# Reading a minibinder interface, one swap at a time

The target is a DUF3870 domain-containing protein from Clostridiaceae.

Target sequence: MKRNKIFVSGYAKLPGGITATEVYTEIAMTAVLDRVTGKIYEIECTLVTNTAREYIKKLLAGRNIKDIDDMVKDIADNYFGIAKKAIIASLTNCYERYILITKSGNEDK

Starting binder sequence: SKLARELRAIAREVDRERAKNGGRLSDEAIIDFMLRARKAAKKSLPDEKAVTLSYAISQALDQN

Computed backbone of the complex, before any changes:
Amino acid sequence: MKRNKIFVSGYAKLPGGITATEVYTEIAMTAVLDRVTGKIYEIECTLVTNTAREYIKKLLAGRNIKDIDDMVKDIADNYFGIAKKAIIASLTNCYERYILITKSGNEDK
Amino acid sequence: SKLARELRAIAREVDRERAKNGGRLSDEAIIDFMLRARKAAKKSLPDEKAVTLSYAISQALDQN
């Protein structure tokens, strides 16, 4: 049974990997997408502060994963934290997962 | 080809930027070069292939 709302995730390493506390070496971008249209119903990123998490959520939620270029440009132009590259990479991984799932029509490909 | 020509032009700009910064590129520069490569690739490739190619270029530009 194929549901309309699908879950995708993407991971990326933070630069430096400097914390002794372990949970800061990678970030995850997770999204609930419309399988057919690519609409982003829900999205969040495992950034350390609520301000950063909410900023990225508000920037991306309700948009379309197919508009990856516009989203990446907005992040590049407006997000000036250390995780900028990791956010873009993890979002790009979500996009690539969506394309793989939907473009091939594959169940196992 | 037209894409190869544009990518070579970007590569020359990368070399110049590295020369200014002791062989390194900032994260902002890498993202800028990625988006420029993506724009060039979209002239002749489907969007998803342009995203994949330009992202791979950004990974190659990044230092380990």
């Amino acid at each position: 049974m194929k549901r309309n709302k699908i879950f995708v995730s993407g991971y990326a390493k933070l630069p430096g990997g400097i914390t002794a506390t372990e949970v800061y070496t990678e970030i995850a971008m997770t999204a609930v997408l419309d399988r057919v249209t690519g609409k982003i119903y829900e999205i969040e990123c495992t950034l350390v502060t609520n301000t950063a998490r909410e900023y990225i959520k508000k920037l991306l939620a309700g948009r379309n994963i197919k508009d990856i270029d516009d989203m990446v440009k907005d992040i590049a132009d407006n997000y000036f934290g250390i995780a900028k590259k990791a956010i873009i990479a993890s979002l790009t991984n979500c996009y690539e997962r969506y394309i793989l799932i939907t473009k091939s029509g594959n169940e196992d490909k | 080809s037209k894409l190869a020509r544009e990518l070579r032009a970007i590569a020359r700009e990368v070399d110049r930027e590295r020369a200014k910064n002791g062989g390194r590129l900032s994260d902002e520069a890498i993202i800028d070069f990625m988006l420029r490569a993506r724009k060039a690739a979209k002239k002749s490739l489907p969007d998803e292939k342009a995203v994949t190619l330009s992202y791979a270029i950004s990974q190659a530009l990044d230092q380990n």

All structures and binding changes here are computational predictions, not measurements.

## 1. What does E48V do?

Binder Glu48, in helix 3, rests against target Ile99.

Result: Predicted binding is weaker. The variant cannot be placed reliably on the target, so its contacts offer no explanation.

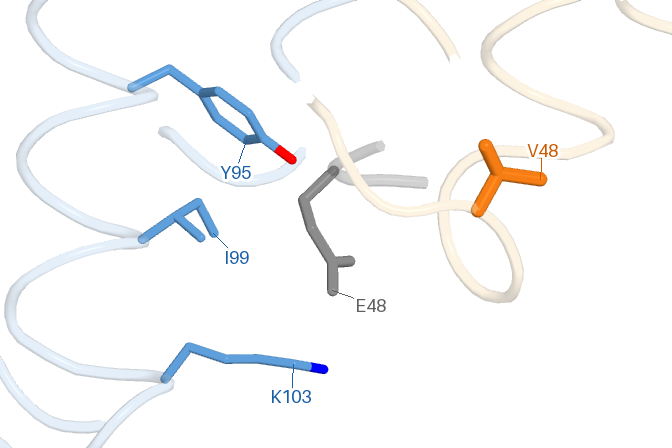
E48V overlaid on the parent pose near target Tyr95, Ile99 and Lys103, with the old side chain gray, the new one orange and target residues blue. These views use one predicted model apiece and draw its polar contacts as dashes; the text goes by what most predictions agree on, which may be fewer bonds.

## 2. How does D47E fare?

Next door, binder Asp47 grazes target Tyr95.

Result: This is a predicted loss. The charge is unchanged and no dependable pose emerges, leaving the cause unclear.

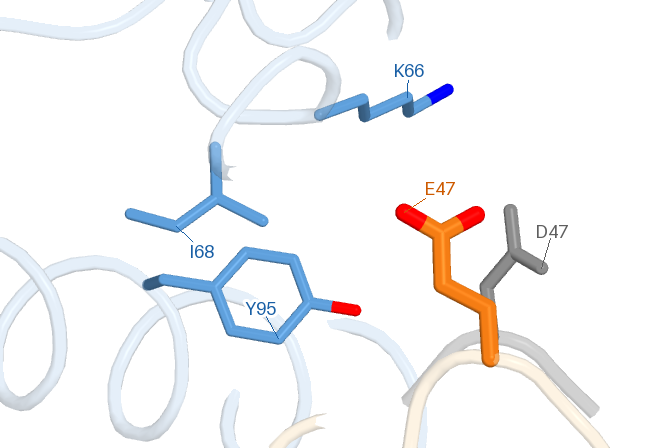
D47E with target Lys66, Ile68 and Tyr95.

## 3. What about D27E?

Binder Asp27, in helix 2, lies against target Lys85 and forms a salt bridge with it.

Result: The swap is expected to reduce affinity. The binder's placement is uncertain, but glutamate's extra carbon may misalign the charge pair.

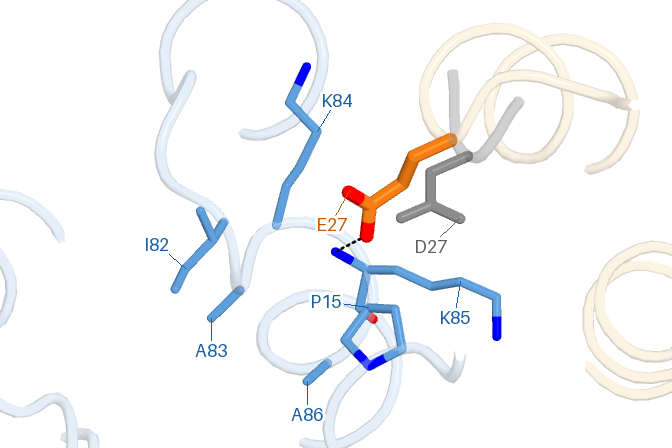
D27E with target Lys84, Lys85 and their neighbors.

## 4. What follows from E28N?

Binder Glu28, in helix 2, forms a salt bridge with target Lys84.

Result: A predicted gain brings E28N into the parent sequence. Asn28 hydrogen-bonds to the same lysine, suggesting that a shorter, neutral polar group suits this spot.

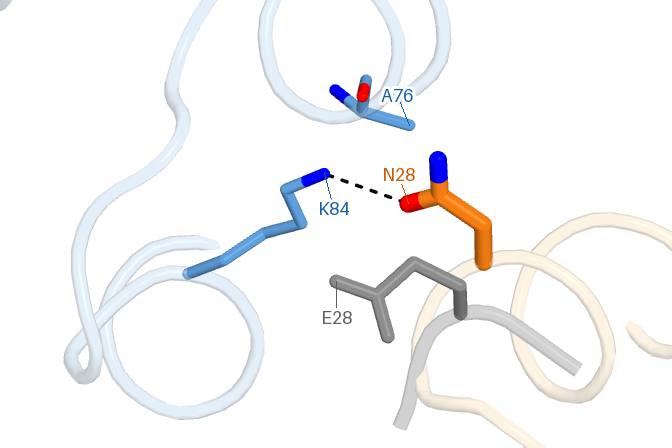
E28N with target Ala76 and Lys84.

## 5. How does D27P compare?

Proline replaces binder Asp27, the charged partner of target Lys85.

Result: The swap is predicted to be deleterious. There is no trustworthy pose, though proline's inability to form the salt bridge is a plausible cause.

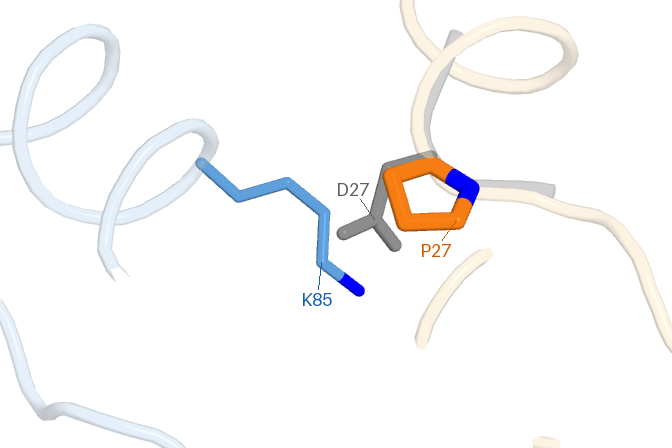
D27P with target Lys85.

## 6. What does R38W change?

Binder Arg38, in helix 2, makes a salt bridge to target Asp69.

Result: Predicted binding is much weaker, and the geometry is unresolved. Tryptophan's bulky, uncharged rings probably make a poor partner for the acid.

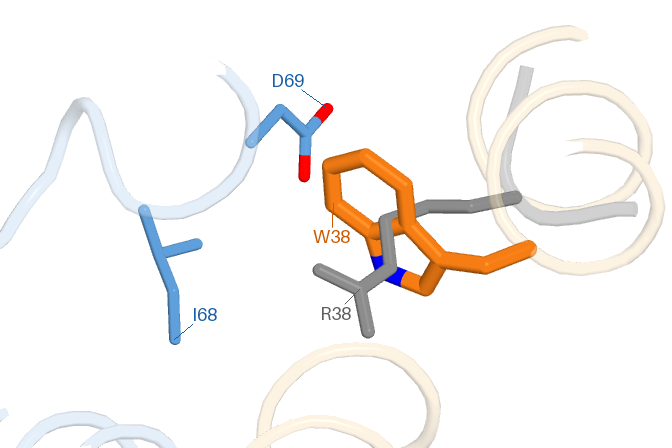
R38W overlaid on the parent pose, with target Ile68 and Asp69.

## 7. What happens with K42H?

One helical turn along, binder Lys42 also pairs with target Asp69.

Result: The predicted loss is large, with no reliable model of the complex. Histidine is shorter and mostly uncharged at neutral pH, so it likely gives up the salt bridge.

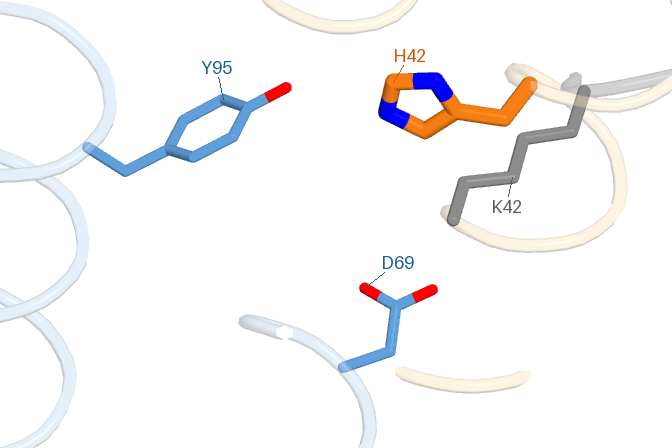
K42H overlaid on the parent pose, with target Asp69 and Tyr95.

## 8. How does R38H fare?

Here histidine replaces binder Arg38, the other salt-bridge partner of target Asp69.

Result: Affinity is expected to fall sharply. The pose is uncertain, but polarity alone seems unable to replace arginine's charge and reach.

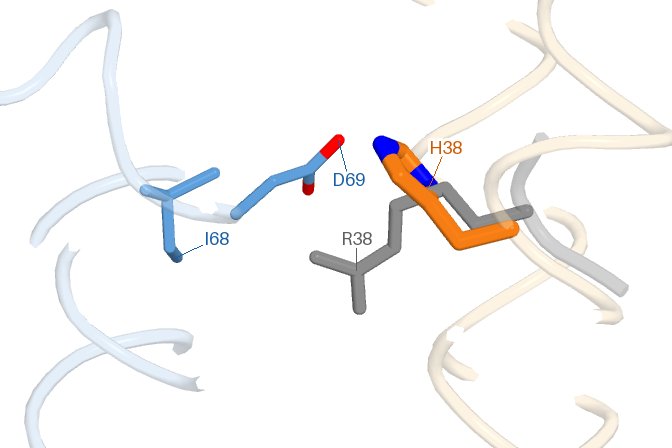
R38H overlaid on the parent pose, with target Ile68 and Asp69.

## 9. What does D47E do alongside Asn28?

Binder Asp47 still skims target Tyr95, while the parent sequence now carries E28N.

Result: This time D47E is predicted to be beneficial, and it is kept. Glu47 lightly brushes target Lys66 and Tyr95, too little to explain the reversal from trial 2. The effect may depend on the rest of the sequence.

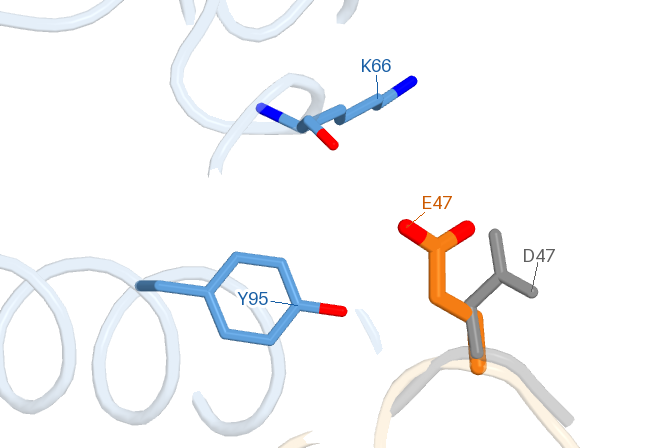
D47E with target Lys66 and Tyr95.

## 10. What does E48V do beside Glu47?

In the updated parent sequence, binder Glu48 still leans on target Ile99.

Result: The swap is again expected to reduce affinity. Val48 touches both target Tyr95 and Ile99, so these contacts do not explain the loss. Added hydrophobic contact is no guarantee of improvement.

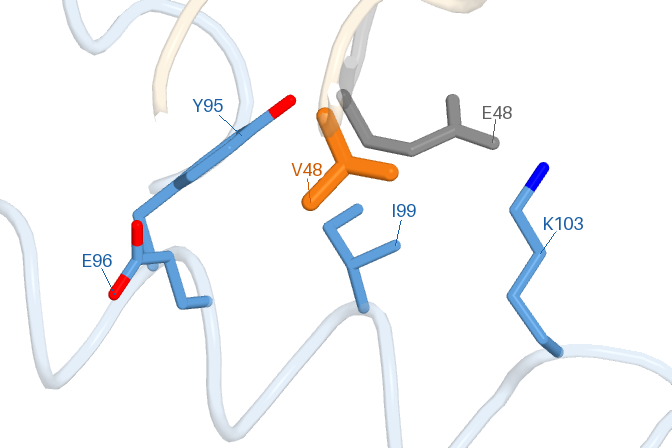
E48V with target Tyr95, Glu96, Ile99 and Lys103.

## 11. What about R38L?

Leucine takes the place of binder Arg38, which pairs with target Asp69.

Result: A large predicted loss follows, without a credible pose. Leucine suits helices, which points to the missing charge as the likelier problem.

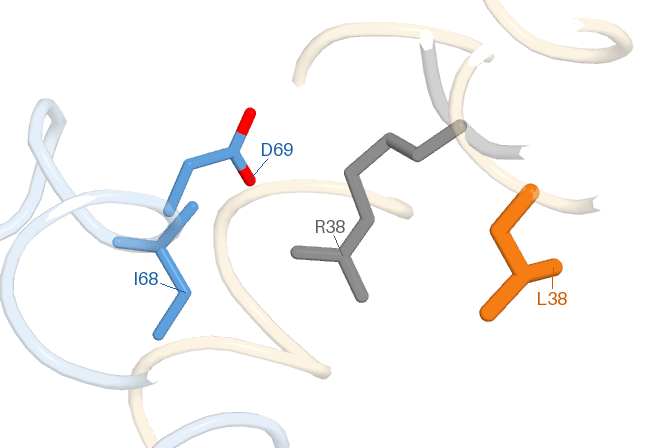
R38L overlaid on the parent pose, with target Ile68 and Asp69.

## 12. How does R38Y compare?

Tyrosine puts a ring and a hydroxyl where binder Arg38 bridges to target Asp69.

Result: The swap is predicted to be strongly deleterious, and the binding mode is unclear. All four replacements lack a dependable positive charge, which probably explains their shared outcome.

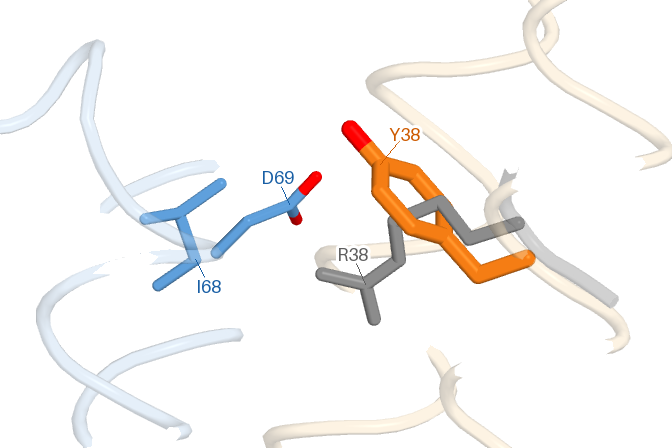
R38Y overlaid on the parent pose, with target Ile68 and Asp69.

## 13. What follows from Y55L?

Binder Tyr55, in helix 3, sits against target Ala89.

Result: Predicted binding is far weaker. The binder shifts, and Leu55 only grazes target Glu96. Binder Lys42 and Glu47 gain hydrogen bonds to target Tyr95, and Glu47 replaces Glu48 against target Ile99. However, binder Asn28 and Thr52 lose hydrogen bonds to the target's Ala76 backbone and Glu96, respectively. The large ring may steady the pose by filling space over a small alanine.

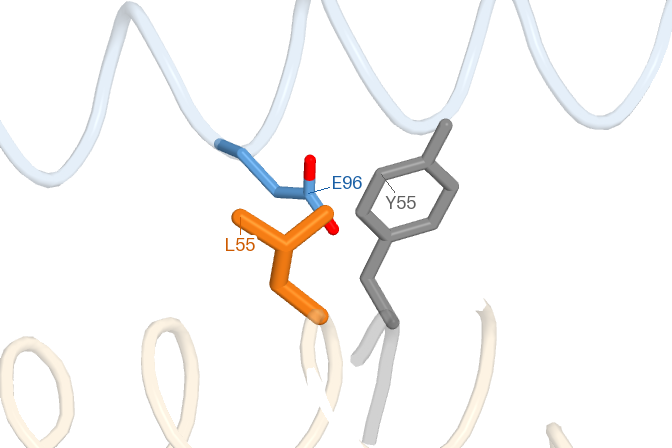
Y55L with target Glu96, the old binder overlaid on the new pose.

## 14. What does D27L change?

Leucine resembles binder Asp27 in shape and replaces its salt-bridging side chain beside target Lys85.

Result: This is a large predicted loss. Leu27 contacts target Lys84 and Lys85 but cannot pair with their charges. Binder Ile31 and Asp62 lose packing against those lysines, and binder Thr52 loses its hydrogen bond to target Glu96. With D27E and D27P, this suggests that both charge and short length matter.

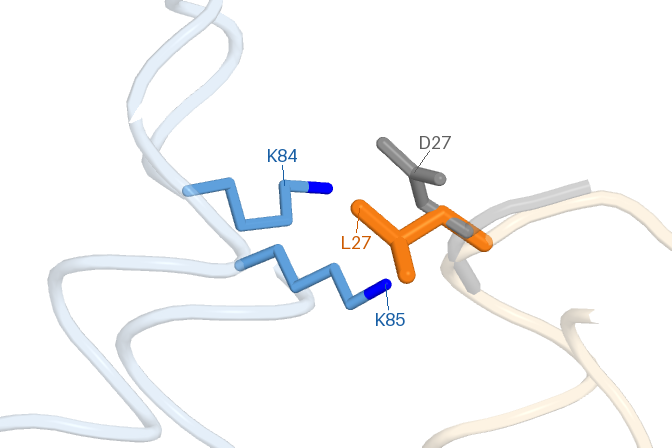
D27L with target Lys84 and Lys85.

## 15. What happens with K42R?

Arginine replaces binder Lys42, which forms a salt bridge with target Asp69.

Result: K42R is expected to enhance affinity greatly and joins the parent sequence. Arg42 keeps the bridge. Binder Asn28 now nestles against target Ala76, and binder Glu47 gains packing and a hydrogen bond with target Tyr95. Binder Ile31 and Glu48 lose packing with target Lys84 and Ile99, and binder Thr52 loses its hydrogen bond to target Glu96. Arginine's longer reach and broader charged group may let the binder settle more favorably.

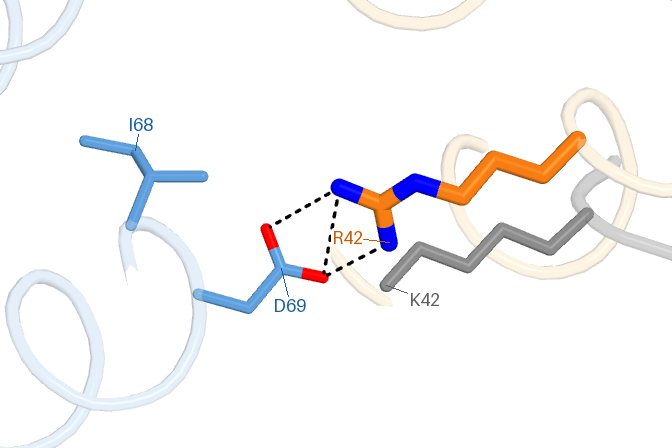
K42R with target Ile68 and Asp69.

## 16. How does T52R fare?

Binder Thr52, in helix 3, now makes only glancing contact with target Glu96.

Result: The swap is predicted to be neutral and is not kept. Arg52 likewise just skims the glutamate, although binder Ile31 regains contact with target Lys84. Nearby opposite charges apparently add little without a salt bridge.

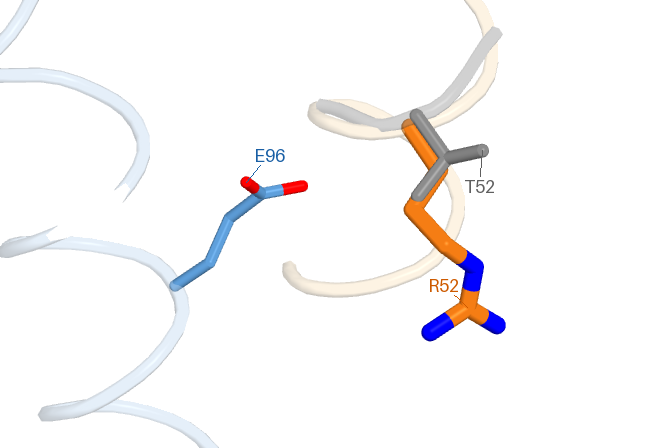
T52R with target Glu96.

## 17. What does L35N do?

Binder Leu35, in helix 2, presses against target Asp69 and Val72.

Result: Predicted binding is much weaker. Of those contacts, Asn35 keeps only Val72. Binder Asn28 and Ile31 lose their hold on target Ala76, while Ile31 picks up target Lys84 and Lys85, and binder Arg38 meets target Ile68. A polar amide probably seats the helix less well against the hydrophobic valine.

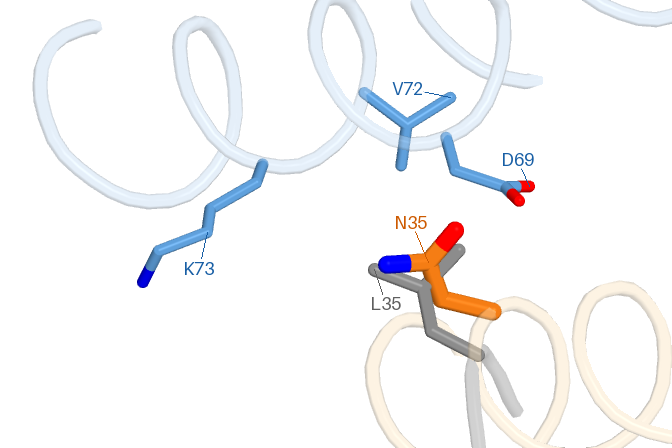
L35N with target Asp69, Val72 and Lys73.

## What does this target want from a binder?

The best design carries E28N, K42R and D47E, and its predicted binding is far stronger than the starting design's.

Final sequence: SKLARELRAIAREVDRERAKNGGRLSDNAIIDFMLRARKAARKSLPEEKAVTLSYAISQALDQN

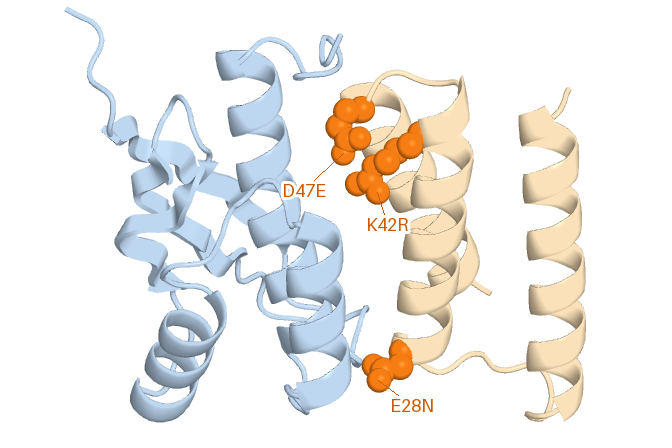
The final complex, with the target pale blue, the binder pale orange and side chains that differ from the start as orange spheres.

The predictions favor well-placed charges around a hydrophobic center. Target Asp69 prefers long, positive partners, with arginine the best tried at binder positions 38 and 42. Target Lys85 favors the short acid of binder Asp27, while neutral binder Asn28 hydrogen-bonds to target Lys84 and the Ala76 backbone. Between these sites, hydrophobic binder Leu35 covers target Val72.

On helix 3, the predictions favor aromatic binder Tyr55 over target Ala89 and, with Asn28 present, binder Glu47 against target Tyr95 and Ile99. Binder Ile31 and Val51 add packing, and binder Asp32 and Asp62 pair with target Lys73 and Lys85, though these four positions were never varied.

The predictions argue against removing the positive charge at binder position 38 or 42, lengthening or neutralizing Asp27, and placing asparagine at 35, valine at 48 or leucine at 55.